# Nanobody replacements against the bacterial nucleoid occlusion protein

The target was the bacterial nucleoid occlusion protein: MLGQQHIIKLDIDCIRPNPAQPRRTFPTQELKELADSIASNGLLQPIVVRRDSNGYELVAGERRLRACKSLGMREVPVLITSCTERESAIFALTENLQREDLNMFEEAEGIRKLIEEWNITQEECAARLGRSQSAVANKLRLLKLPGSVRELILENHLTERHARALLRLPDVQQQKQVLELILKGQLNVQQTDQLINKILENTPKHRQHQMPIIKDMRIFENTIQHAVSTLRQTGVSAETFQTETDDYVEWVVRIPKPDSAGKKPA

The starting nanobody, numbered sequentially like the target, was: QVQLAESGGGLVQPGGSLRLSCSASGGTFDIYRMGWYRQAPGKQRELVASIGSSSYAKTNYADSVKGRFTISRDNVEKRVYLEMNNLKPEDTAVYYCNADDLWDDYWGQGTQVTVSS

All structures and outcomes described here were predicted by a model, and none was measured experimentally.

## CDR3 and the neighbouring loops

Trial 1 changed leucine 102 to tryptophan in the binder's CDR3, and the predicted effect was strongly positive. The starting design had no reliable placement on the target. Now Trp102 hydrogen-bonded to the backbone of target Ile15 and lay against loop residues Arg16 and Pro17, strand residue Leu58, and helix residues Glu62, Leu65 and Lys69. The broad indole probably suited this mixture of hydrophobic groups and long charged side chains. The replacement was kept.

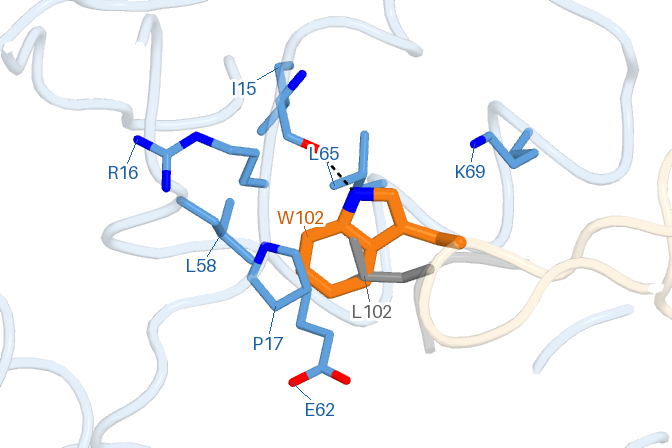
Leucine 102 to tryptophan, with the old side chain gray, the new one orange, and target residues including Ile15, Pro17 and Leu65 blue. Each close-up shows one of several predicted models, with close polar atoms joined by dashes; some don't hold up in repeat predictions, and the text doesn't count them.

Trial 2 combined threonine 28 to isoleucine in CDR1, serine 54 to alanine in CDR2 and tryptophan 102 to phenylalanine. It badly underperformed the best design so far in silico and was dropped. Binder Thr28 had rested on the target's own Thr28, and Ser54 had only grazed the surface, but the variant could not be placed reliably. Phenylalanine lacks the indole's reach and hydrogen-bond donor, which may have mattered, though the other replacements could share the blame.

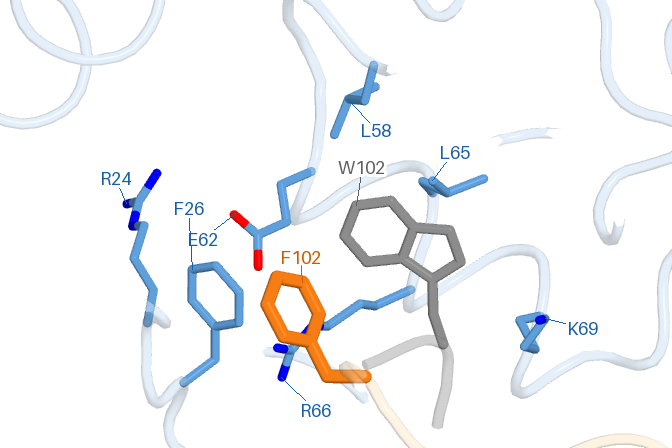
Tryptophan 102 to phenylalanine, overlaid on the earlier pose near target Leu58, Glu62 and Leu65.

## Around the end of the target helix

In trial 3, tyrosine 32 to leucine in CDR1 came with tyrosine 56 to asparagine and lysine 58 to isoleucine in CDR2. The variant outperformed the best design so far in silico, and all three were carried forward. Ile58 preserved a main-chain hydrogen bond with target Leu71 and extended the packing from Met73 alone to Leu71 and Gly72, plausibly a better setting for a nonpolar side chain. Asn56 still met target Ala39 but no longer Asp36, and position 32 had no stable contact either way. Elsewhere, framework Asn60 reached target Arg74, while Trp102 lost its bond to Ile15 and its contact with Lys69.

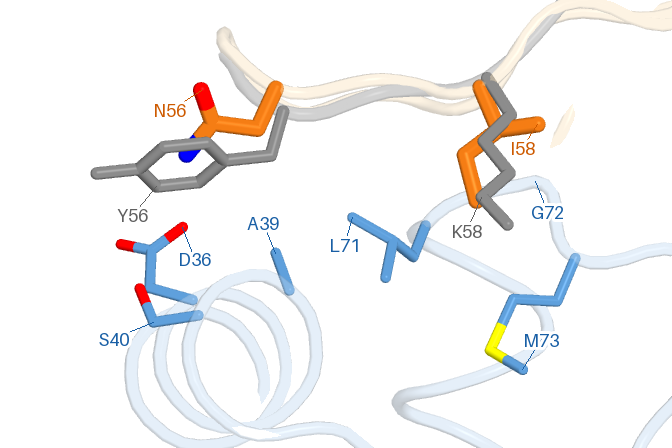
Lysine 58 to isoleucine and tyrosine 56 to asparagine, with target Asp36, Ala39, Leu71 and Met73.

Trial 4 took aspartate 30 to serine and arginine 33 to tyrosine in CDR1, and aspartate 100 to asparagine in CDR3. The predicted effect was strongly negative, and none was kept. Each original residue had formed a salt bridge: Asp30 with target Lys32, Arg33 with target Asp13, and Asp100 with target Lys69. Removing these charges together probably explained why no convincing complex remained.

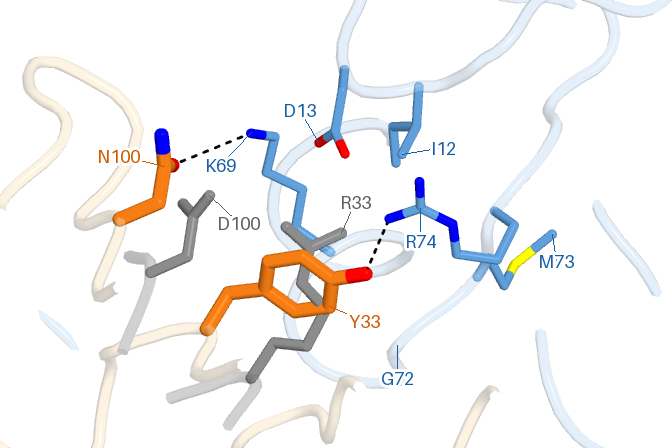
Arginine 33 to tyrosine and aspartate 100 to asparagine, with target Asp13, Lys69 and Arg74.

Trial 5 paired serine 53 to lysine with isoleucine 58 to leucine, both in CDR2. It underperformed by a wide margin in silico and was set aside. Ser53 and Ile58 had made main-chain hydrogen bonds with target Ser70 and Leu71, respectively, whereas the variant's position was uncertain. A long lysine may have fitted poorly where the backbones ran so close, although leucine's different branching could also have contributed.

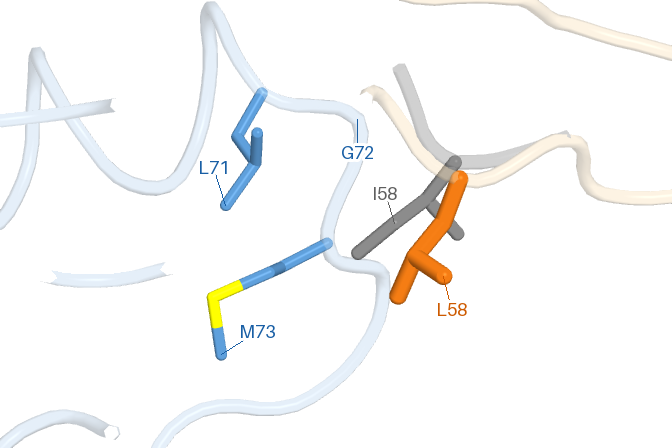
Isoleucine 58 to leucine, overlaid on the earlier pose beside target Leu71, Gly72 and Met73.

Trial 6 changed glycine 52 to serine, serine 54 to arginine and asparagine 56 to arginine in CDR2. A large negative predicted effect ruled the set out. Gly52 and Ser54 had skimmed target Ser70 and Leu71, and Asn56 had leaned on target Ala39. No dependable arrangement emerged afterwards, so crowding or excess positive charge could only be suspected.

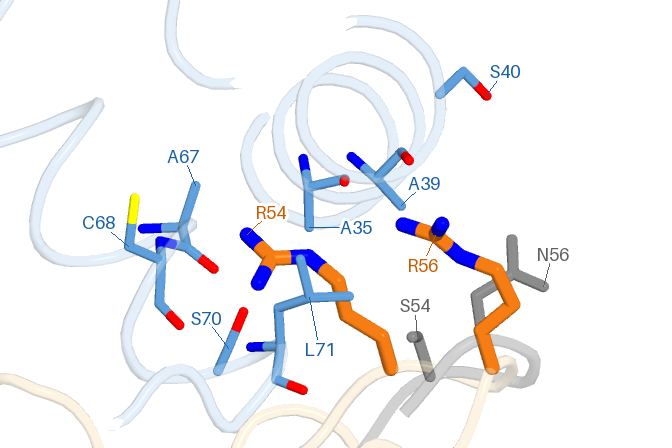
Serine 54 to arginine and asparagine 56 to arginine, overlaid on the earlier pose near target Ala39, Ser70 and Leu71.

## The surface beneath CDR3

Trial 7 brought isoleucine 31 to glutamine in CDR1 together with tryptophan 102 to valine. The predicted effect was roughly neutral, and the best design so far stayed in place. Valine retained only target Pro17, Leu65 and Arg66 from tryptophan's footprint. However, where Ile31 had simply touched target Thr28, Gln31 hydrogen-bonded to it and to the backbone of target Phe26. Binder Asp101 also gained a salt bridge with target Arg66, while Asp30 lost its own. New polar contacts may have offset the reduced packing.

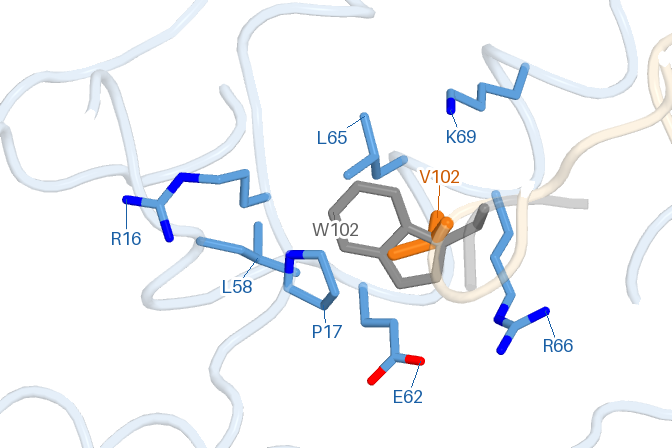
Tryptophan 102 to valine, with target Pro17, Leu65 and Arg66.

Trial 8, serine 54 to alanine with tryptophan 102 to glycine, underperformed in silico and was not kept. Ala54 settled against target Leu71, but Gly102 merely brushed target Arg66 and Lys69, and binder Trp103 lost a hydrogen bond to target Glu62. Uncovering the surface beneath the indole seemed the likelier cause.

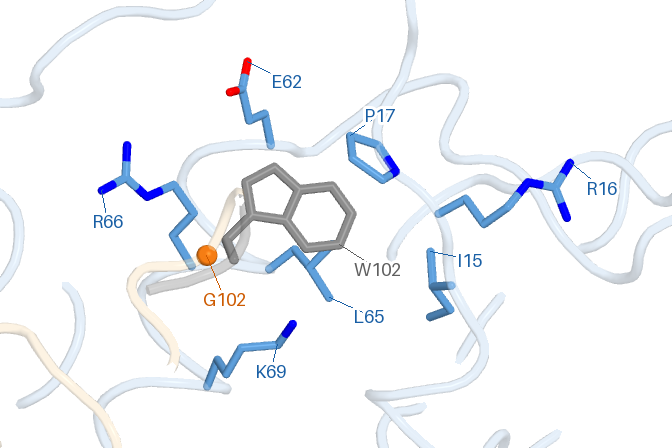
Tryptophan 102 to glycine, with target Pro17, Leu65, Arg66 and Lys69.

In trial 9, aspartate 100 to tryptophan accompanied tryptophan 102 to glycine. The predicted effect was sharply negative, and both were discarded. The pair removed the charge that had bridged to target Lys69 as well as the packing at 102, leaving no trustworthy binding mode. An indole two positions earlier apparently could not compensate.

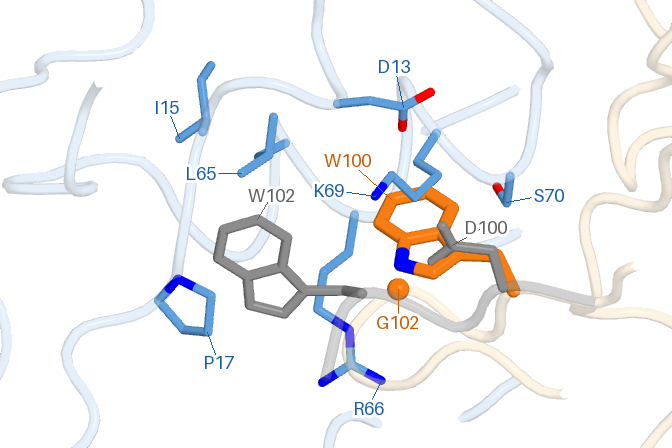
Aspartate 100 to tryptophan and tryptophan 102 to glycine, overlaid on the earlier pose near target Asp13, Leu65 and Lys69.

Trial 10 changed serine 53 to isoleucine, serine 54 to alanine and tryptophan 102 to isoleucine. In silico it underperformed the best design so far, which was retained. Ile53 kept the main-chain bond with target Ser70 but lacked serine's additional hydrogen bond, and Ala54 made no lasting contact. Ile102 covered target Glu62, Leu65 and Arg66 without reaching Leu58 or the loop from Ile15 to Pro17. Losing either the hydroxyl or that reach could have been costly.

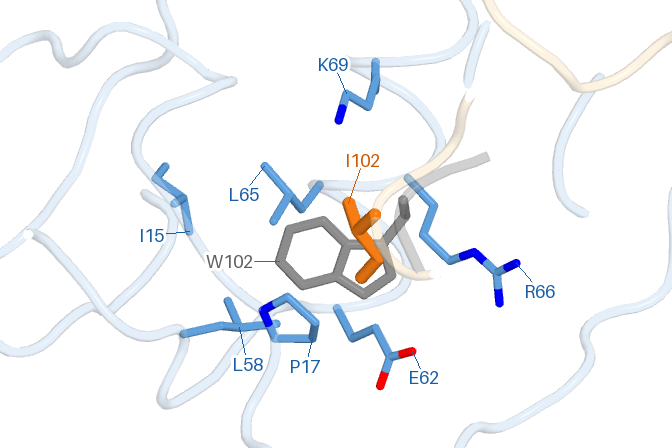
Tryptophan 102 to isoleucine, with target Pro17, Glu62, Leu65 and Arg66.

Trial 11 joined glycine 52 to alanine in CDR2 with aspartate 104 to leucine in CDR3. It underperformed heavily in silico and was dropped. Asp104 had formed a salt bridge with target Arg23, which leucine cannot make, and the variant found no well-defined position. Gly52 may also have mattered, since both trials that gave it a side chain fared poorly, although neither changed it alone.

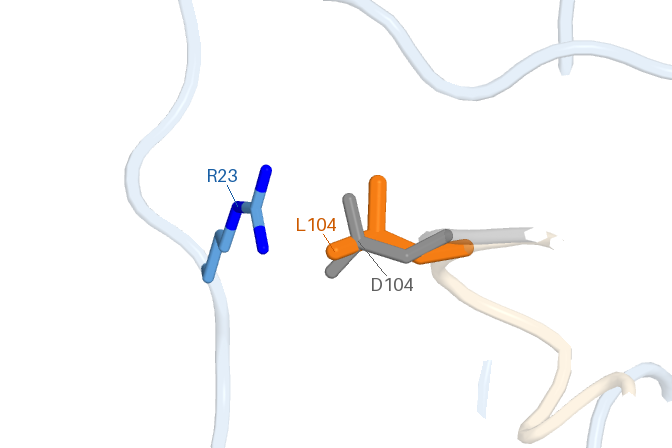
Aspartate 104 to leucine, overlaid on the earlier pose beside target Arg23.

## CDR1 and the charged contacts

Trial 12 took phenylalanine 29 to glutamate in CDR1 and aspartate 105 to asparagine in CDR3. The predicted effect was positive, and both were carried forward. Their own contacts did not explain it: neither old residue had engaged the target steadily, Glu29 only grazed target Thr28, and Asn105 had no stable partner. CDR1 seemed instead to have resettled, as binder Leu32 now lay against target Arg66, Lys69 and Ser70, while Asp30 lost its salt bridge and Ile31 its packing.

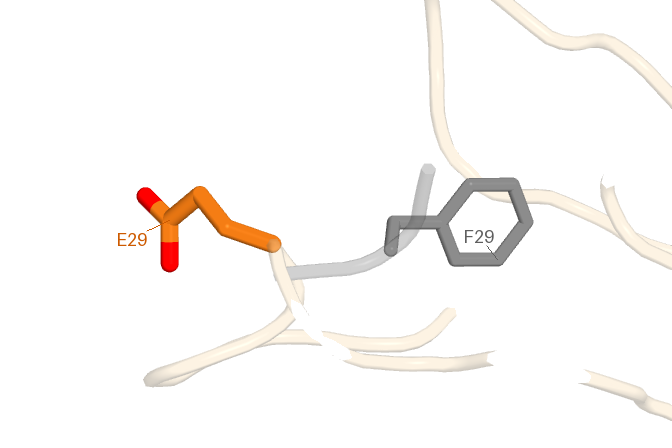
Phenylalanine 29 to glutamate, with the old binder overlaid on the new pose and no target residue near enough to draw.

Trial 13 combined leucine 32 to isoleucine, arginine 33 to glycine and serine 54 to alanine. The variant greatly underperformed in silico and was rejected. Ile32 no longer reached target Arg66, Gly33 gave up the salt bridge with target Asp13, and Trp102 slipped from target Ile15 and Arg16. Ala54 preserved the contacts that serine had by then made with target Ser70 and Leu71, which pointed towards the CDR1 replacements as the cause.

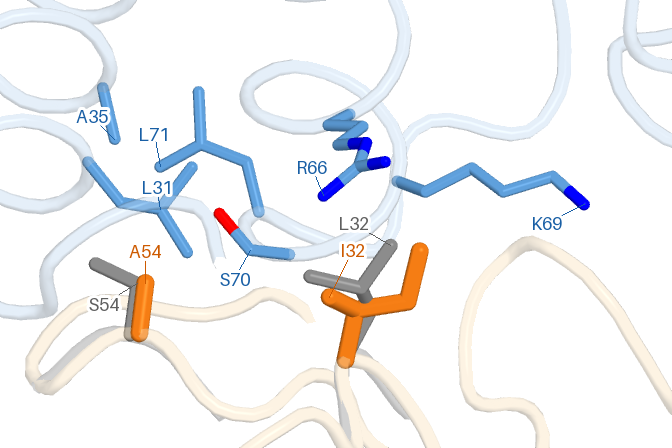
Leucine 32 to isoleucine and serine 54 to alanine, with target Arg66, Lys69, Ser70 and Leu71.

For trial 14, tryptophan 103 to glutamate in CDR3, the predicted effect was negative, so tryptophan stayed. Trp103 had rested on target Pro17 and Arg23. Glutamate gained a salt bridge with Arg23 but left Pro17, and neighbouring Trp102 lost target Ile15 and Arg16. The new charge pair was apparently worth less than the aromatic packing, perhaps because binder Asp104 already paired with that arginine.

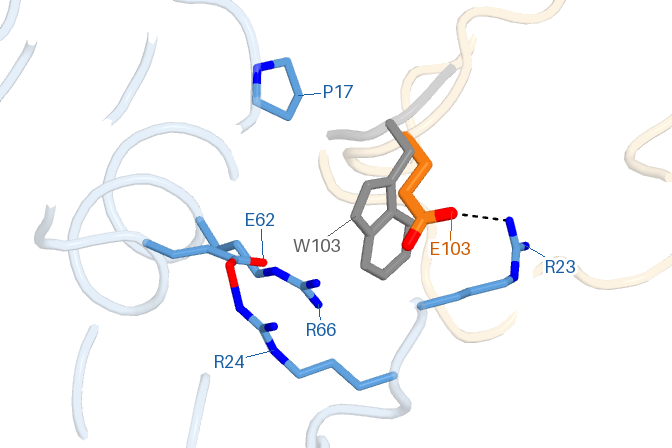
Tryptophan 103 to glutamate, with target Pro17, Arg23 and Glu62.

Trial 15 changed arginine 33 to isoleucine in CDR1 and serine 55 to glycine in CDR2. It underperformed in silico and was not adopted. Ile33 packed against target Lys69 and removed a close approach of like charges, but sacrificed the salt bridge with target Asp13. Gly55 lost only a faint contact with target Lys32. As in trial 13, arginine's bridge seemed to outweigh the nearby repulsion.

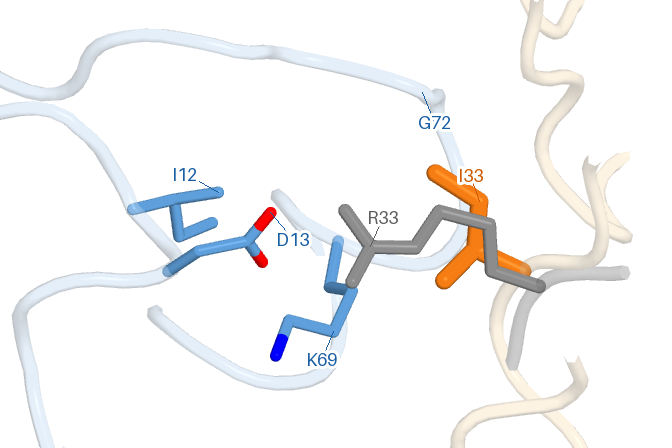
Arginine 33 to isoleucine, with target Ile12, Asp13, Lys69 and Gly72.

## The whole interface

The best design overall came from trial 12 and also carried the replacements from trials 1 and 3: QVQLAESGGGLVQPGGSLRLSCSASGGTEDILRMGWYRQAPGKQRELVASIGSSSNAITNYADSVKGRFTISRDNVEKRVYLEMNNLKPEDTAVYYCNADDWWDNYWGQGTQVTVSS

It far outperformed the starting design in silico, although its interface was predicted with only moderate confidence.

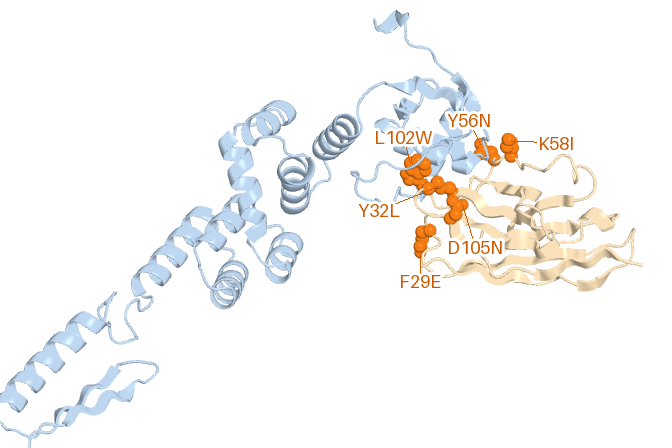
The whole final complex, with the target pale blue, the binder pale orange and side chains that differ from the start as orange spheres.

The predictions favored tryptophans at binder positions 102 and 103, covering the target around Pro17, Arg23 and Leu65. These were the only positions tested alone, and even so, valine at 102 was tolerated alongside Gln31. They also favored complementary charges, with Arg33 facing target Asp13, Asp100 facing Lys69 and Asp104 facing Arg23. Along the target helix, the preferred design used nonpolar Leu32 and Ile58 for packing, and small Gly52, Ser53 and Ser54 where CDR2 approached the target backbone.

The predictions disfavored exchanging Trp103's packing for a negative charge. They also went against combinations that removed those salt bridges, reduced position 102 to glycine or enlarged positions 52 to 54, and every variant containing Ala54 fell behind. Because those replacements came in groups, their individual costs remained uncertain.